User: How does a minibinder grip a surface where exposed hydrophobic side chains sit among charged ones? My target is a nucleotidyltransferase domain-containing protein from Deinococci.

Target: MSRARAREREALIREASAYAERLRRELPGAQVFLYGSVARGDWNLHSDIDLLVVGDLPAEPLARSALLYRFVQGHEEPKGLTHDEFGKLKHQGKLWYLAGALEL

Starting binder: DREEIIDAMARRFSEMYDELVAELRGGSFDRESIRSFIERRGEEVVPEIPEEFGDVEDVDEIYRIFRFFQRALLDYIEELREERNQ

In silico complex, binder last:
Amino acid sequence: MSRARAREREALIREASAYAERLRRELPGAQVFLYGSVARGDWNLHSDIDLLVVGDLPAEPLARSALLYRFVQGHEEPKGLTHDEFGKLKHQGKLWYLAGALEL
Amino acid sequence: DREEIIDAMARRFSEMYDELVAELRGGSFDRESIRSFIERRGEEVVPEIPEEFGDVEDVDEIYRIFRFFQRALLDYIEELREERNQ
């Protein structure tokens, strides 16, 4: 990876971390993972910043989406799981896309 | 007000979710039909929200919010379909 591309990745990680900081002011203890193309290093100009939020989130899907979007300021693409949902999916082996993810 | 727009989108997409879930209980929908339904309903929602909030200047932000909820709805419907099919 070139120095310029490495600096670009660091900027995207800082943007993701800023989202996590904004969210945690309202949801202390939430875990935020950066995954997808930015985490893998294969992003392009059209890539979103893929984020998984694990925390005390609404059970209703669209209410959850509304909460997560309040903290979006740029290209963040957050998805959310409750702690129970995260544990269940992890046990089922369905969180394969988090391989190589960065916990923020 | 951005929060008002977000909350309005959430309400409209929740109505679409309820309608689609009711139709899935009445029969099977293929993936293309579900996407077509959501795209058609979403276009109806977006034009109404700018008028409802009056002087919303950032049309691009409204479409970003819309697309975020549209993708979220598709994901939730896919989870429901998978649960039905085991």

Advisor: It has to cover the greasy groups while leaving the charges water or a partner. Here binder helices 1 and 3 meet a target helix running through L62, Y69 and R70, beside a strand bearing E77 and K79. Every structure and outcome here is a prediction, with no binding measurements behind it.

User: Could you help me understand how the binder mutations L73Y and Y76N affect recognition of the target?

Advisor: Predicted recognition suffers badly. Y76 rests on target P61 and L62 and hydrogen-bonds to S65 and the P61 backbone. The shorter N76 keeps only the P61 packing, while Y73 merely grazes L62. Losing the ring and its hydroxyl is the likely cost, though both mutations could contribute.

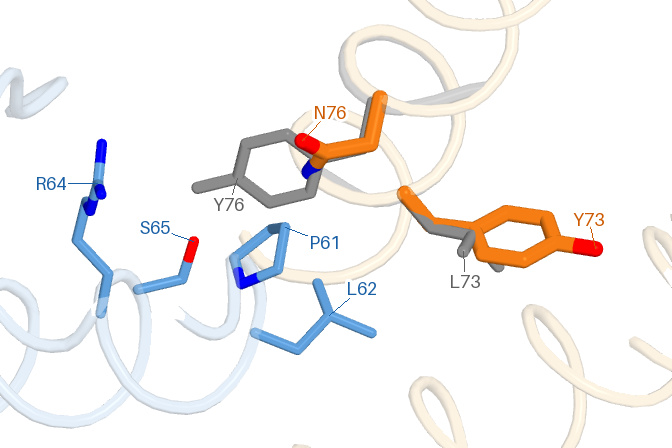
L73Y and Y76N near target P61, L62 and S65, with old side chains gray, new ones orange and target residues blue. Each close-up shows one of several predicted models, with close polar atoms joined by dashes; some don't hold up in repeat predictions, and the text doesn't count them.

User: Would ordering F68L with R71H give me a better binder?

Advisor: No, a far worse one is predicted, with no reliable docking. In the current lead, F68 nestles among target S65, Y69, E77 and P78, and R71 forms a salt bridge with E77. Leucine offers less surface, and histidine is shorter and mostly uncharged.

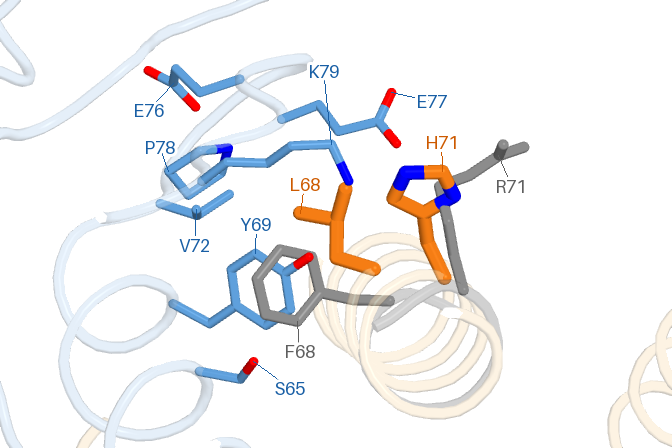
F68L and R71H near target Y69, E77 and P78.

User: Is binding diminished in the D7G, I65R variant?

Advisor: Yes, predicted binding falls sharply, and the pose becomes uncertain. Glycine removes D7's salt bridge with target R70 and tends to loosen helices. Arginine puts a charge where I65 lies against target Y69. Either could be responsible.

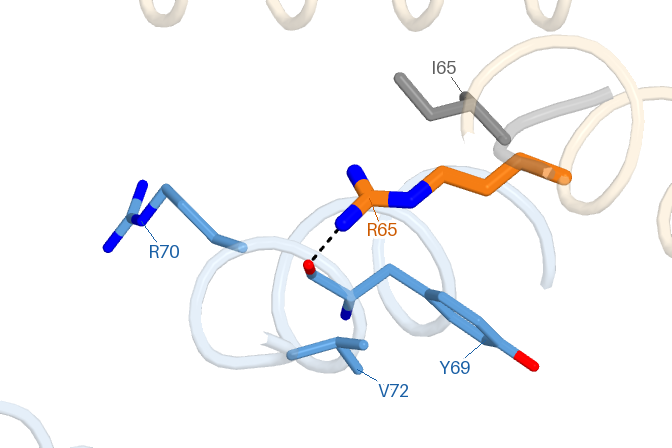
I65R near target Y69, R70 and V72.

User: Verdict on I65T with A72M?

Advisor: Strongly detrimental in the prediction, with no dependable placement. Threonine makes the contact with target Y69 more polar. A72 just brushes target S65, and methionine may be too large for that gap.

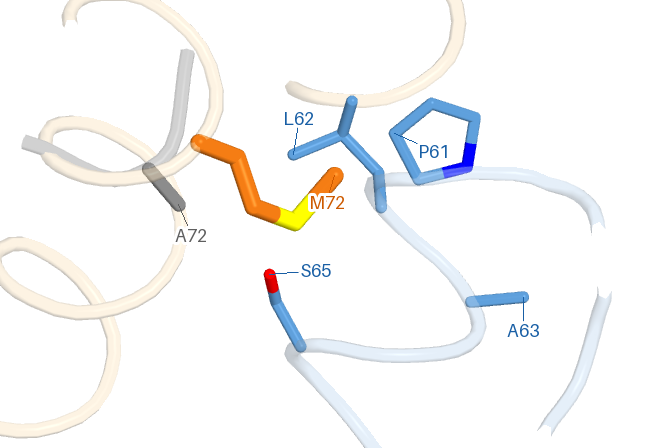
A72M overlaid on the lead's pose, near target P61, L62 and S65.

User: What do F13E and D75I do to recognition?

Advisor: It is predicted to suffer greatly, and no clear complex emerges. F13 covers target L62, a poor neighbour for glutamate's charge, while isoleucine cannot replace D75's salt bridge with target K79. The two costs cannot be separated.

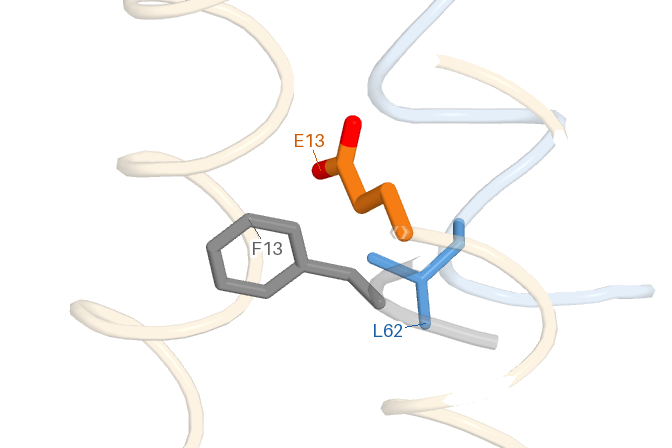
F13E overlaid on the lead's pose, near target L62.

User: Would F29M be a better binder to order?

Advisor: Yes, it is predicted to be better, and it becomes the current lead. Neither phenylalanine nor methionine at this loop position makes a lasting target contact, so the interface doesn't explain the gain.

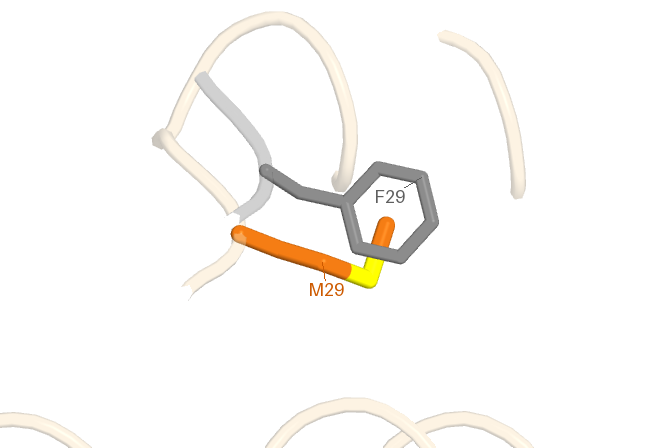
F29M, with no target residue near enough to show.

User: Do A72T and D75E diminish binding?

Advisor: Yes, modelled binding is weaker. E75 keeps the salt bridge with target K79. T72 now presses on target S65, while binder Y76 loses its hydrogen bond to that serine, so the added bulk may interfere there.

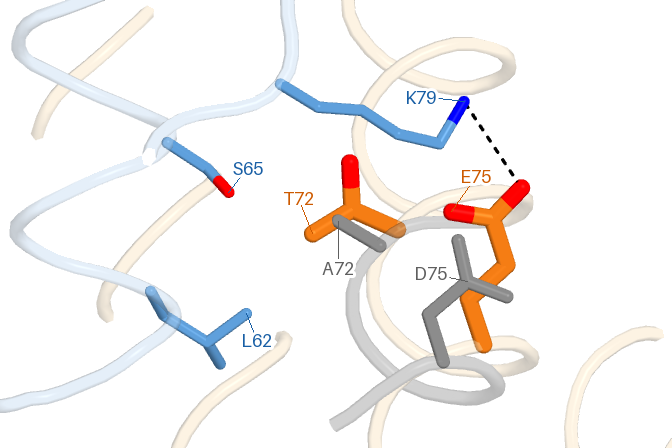
A72T and D75E near target L62, S65 and K79.

User: Your verdict on R2M plus F68E?

Advisor: Very detrimental, as computed, and the docking is unresolved. R2 hydrogen-bonds to the target backbone at Y69, R70 and V72, which methionine's side chain cannot do. Glutamate replaces F68's ring with a negative charge near target E77, probably inviting repulsion.

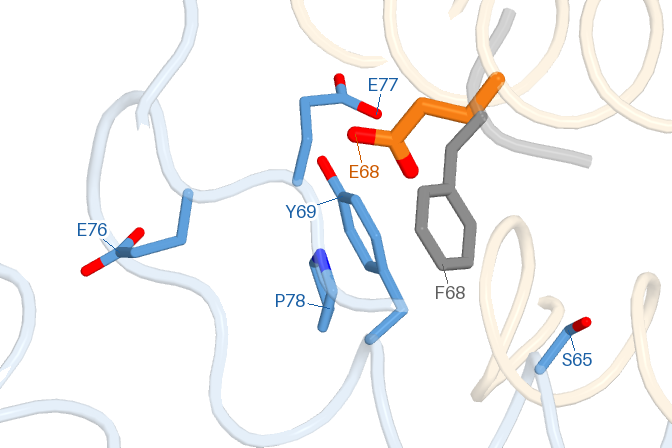
F68E overlaid on the lead's pose, near target Y69, E77 and P78.

User: I wonder how S14G affects recognition.

Advisor: Predicted recognition looks essentially the same. S14 only skims target E60 and L62, and glycine still skims L62, so the hydroxyl seems to contribute little. The lead keeps serine.

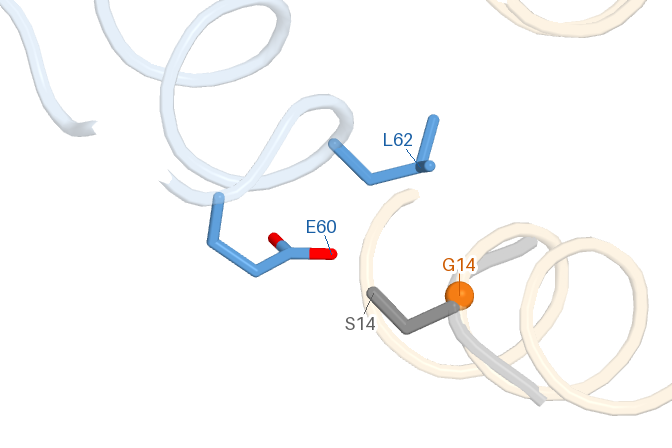
S14G near target E60 and L62.

User: Would ordering I65M improve on what I have?

Advisor: No, expect an equivalent binder. Methionine lies against target Y69 as isoleucine does, although binder R2 stops packing on that ring. A flexible hydrophobic substitute appears acceptable, but I65 stays.

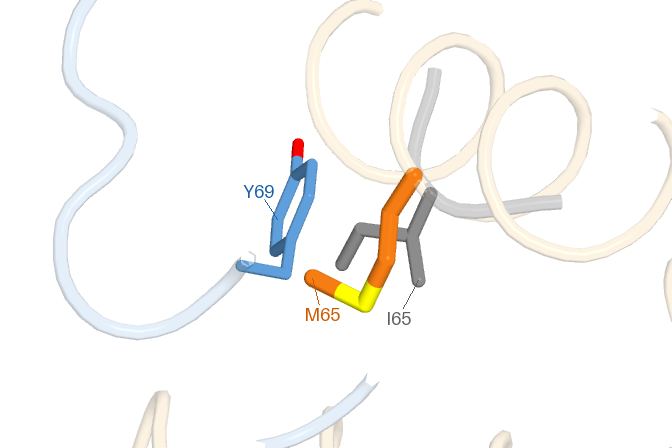
I65M beside target Y69.

User: Is binding reduced with F13P and F68L?

Advisor: Yes, drastically in the prediction, which finds no convincing pose. The aromatic rings on target L62 and Y69 both go. Proline also lacks the backbone NH that a helix needs and may kink helix 1.

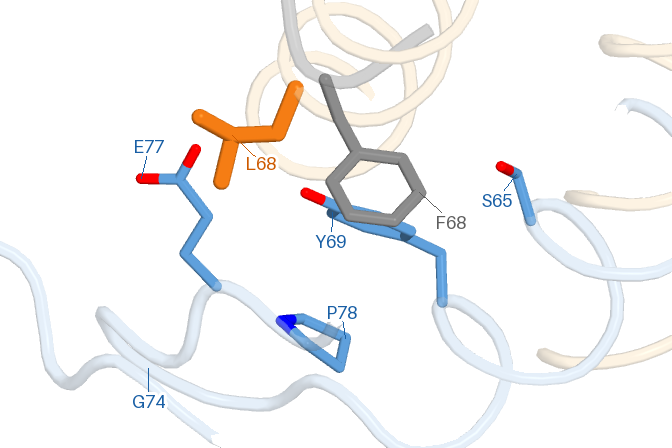
F68L near target S65, Y69, E77 and P78.

User: Verdict on R2A with I6V?

Advisor: Predicted to be highly detrimental, with no trustworthy binding mode. Alanine cannot make R2's hydrogen bonds to the target backbone, and valine shortens I6, which fits against target A66, Y69 and R70. Together they probably loosen the start of helix 1.

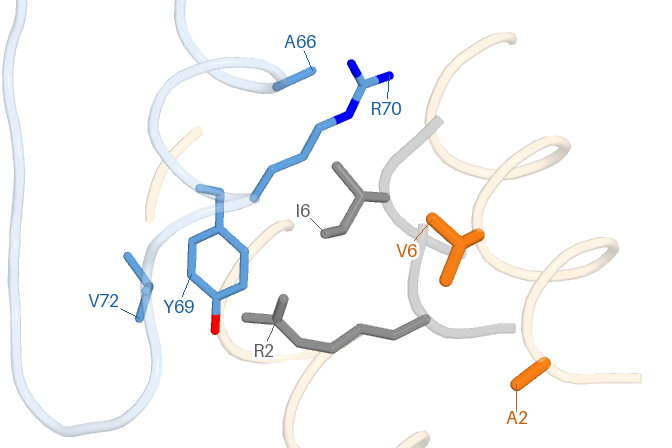
R2A and I6V overlaid on the lead's pose, near target A66, Y69, R70 and V72.

User: Help me understand recognition with Y17W and I65V.

Advisor: It suffers heavily in the model. V65 still meets target Y69, but where Y17 packs against target P61 and L62, W17 only grazes E60 and L62. Binder Y76 also loses both hydrogen bonds, suggesting that the larger ring may unsettle this end of the interface.

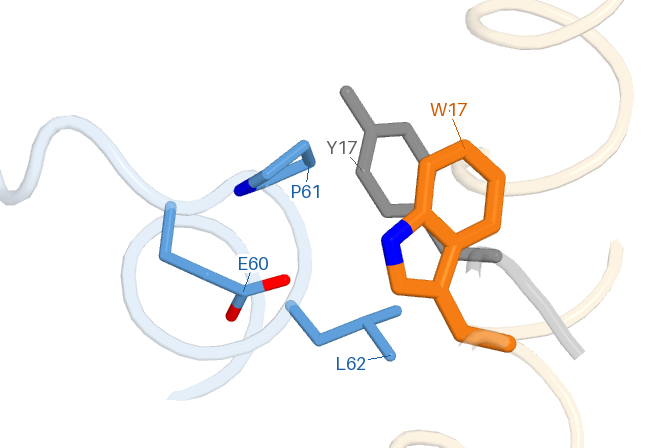
Y17W near target E60, P61 and L62.

User: Would R64Q buy me a better binder?

Advisor: No, a predicted equal, so the lead is unchanged. Arginine and glutamine both make only glancing contact with target Y69, and the charge appears dispensable.

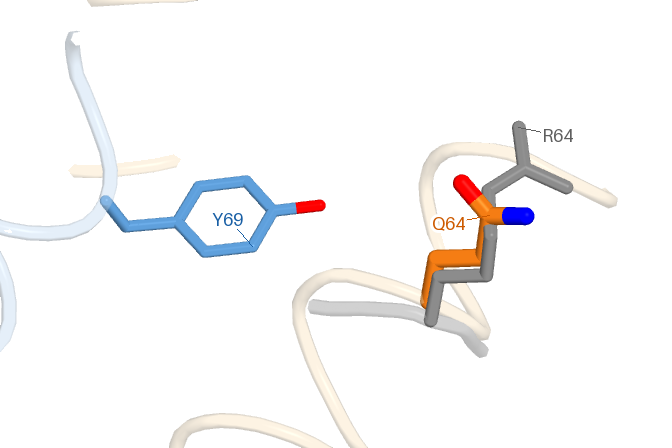
R64Q beside target Y69.

User: Does F13V with F68L diminish binding?

Advisor: Yes, predicted binding drops steeply, leaving the pose in doubt. Both replacements remain hydrophobic, but they offer less surface to target L62 and Y69. Greasiness alone seems insufficient, though F68L is never seen on its own.

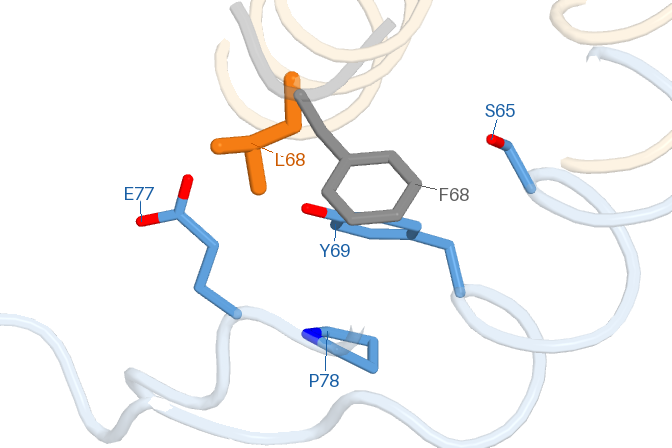
F68L near target S65, Y69, E77 and P78.

User: And the verdict on A10G with F68W?

Advisor: Detrimental, by prediction. W68 keeps target Y69 and P78 but loses S65 and E77, and binder R2 no longer packs on Y69. Glycine gives up A10's faint touch on target A66. The bigger ring may fit less well, or glycine may soften helix 1.

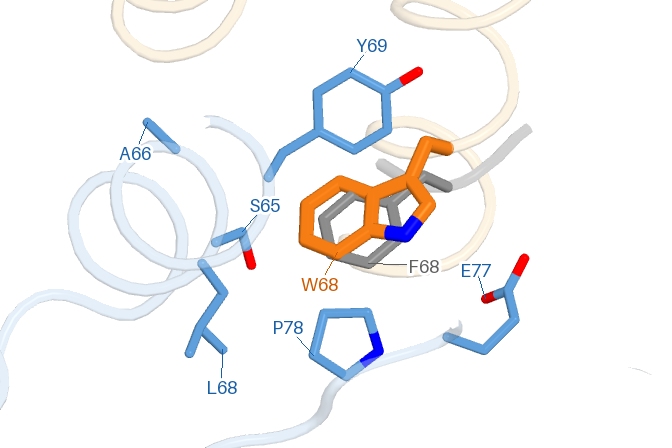
F68W near target S65, Y69, E77 and P78.

User: How do P50L and E79D affect recognition?

Advisor: Predicted recognition improves, and both join F29M in the current lead. Neither position holds a target contact before or after. Relative to the previous lead, binder Y76 gains packing on target L62, while R2 loses packing on Y69. Removing proline might steady helix 2, but neither mutation can be credited alone.

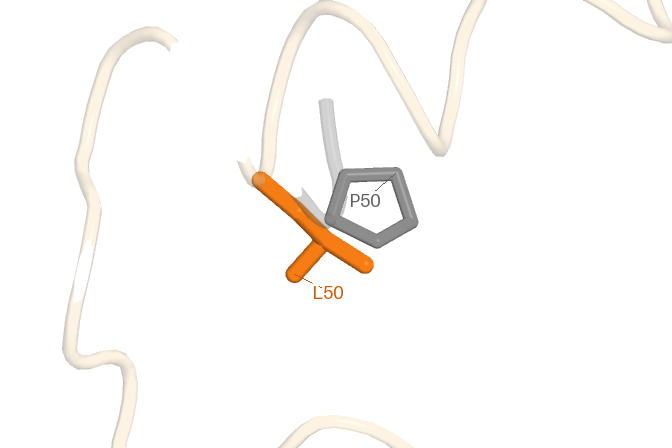
P50L, with no target residue near enough to show.

User: Would ordering I6D give me a better binder?

Advisor: No, the prediction is far worse. Aspartate keeps target Y69 but loses I6's packing on A66 and R70, and binder R2 loses its hydrogen bond to the R70 backbone. Even with that arginine nearby, the spot apparently needs hydrophobic bulk more than a negative charge.

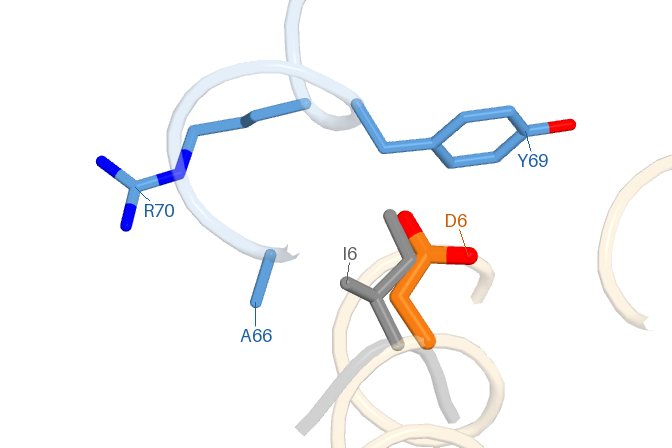
I6D near target A66, Y69 and R70.

User: Which design is best overall?

Advisor: The one carrying F29M, P50L and E79D. It is predicted to be far better than the start, with a confidently modelled interface, although none of these mutations makes a steady target contact.

Final binder: DREEIIDAMARRFSEMYDELVAELRGGSMDRESIRSFIERRGEEVVPEILEEFGDVEDVDEIYRIFRFFQRALLDYIEDLREERNQ

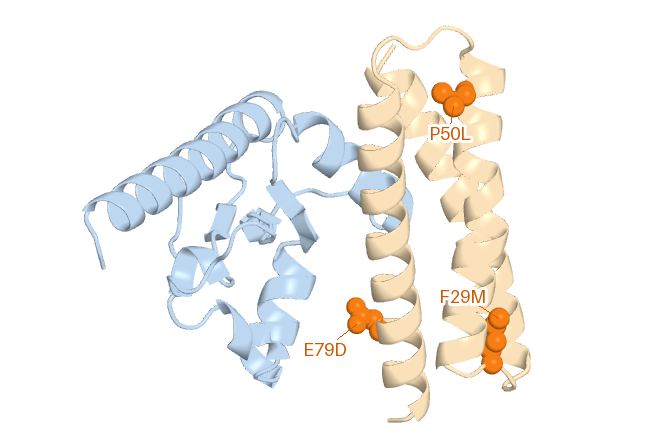
The final complex, with the target pale blue, the binder pale orange and the mutated side chains as orange spheres.

User: What does this target want from a binder?

Advisor: The predictions favor a close-fitting hydrophobic centre. Binder F13, Y17 and Y76 cover the target's P61 and L62 end, with Y76 adding hydrogen bonds. Binder F69 spans target L62, S65 and A66, while I6, I65 and F68 surround target Y69. Position 6 prefers isoleucine to aspartate, and 65 accepts isoleucine or methionine.

Around that centre, they favor keeping binder R2 for the target backbone, D7 for R70, R71 for D48 and E77, and an acid at 75 for K79. Most of this evidence comes from paired mutations, so individual contributions are uncertain.

They disfavor charges in the hydrophobic centre, shrinking or enlarging its aromatic rings, and extra bulk at binder 72. Binder positions 14 and 64 tolerate the changes tried, and positions away from the interface are worth exploring, since all the predicted gains arise there.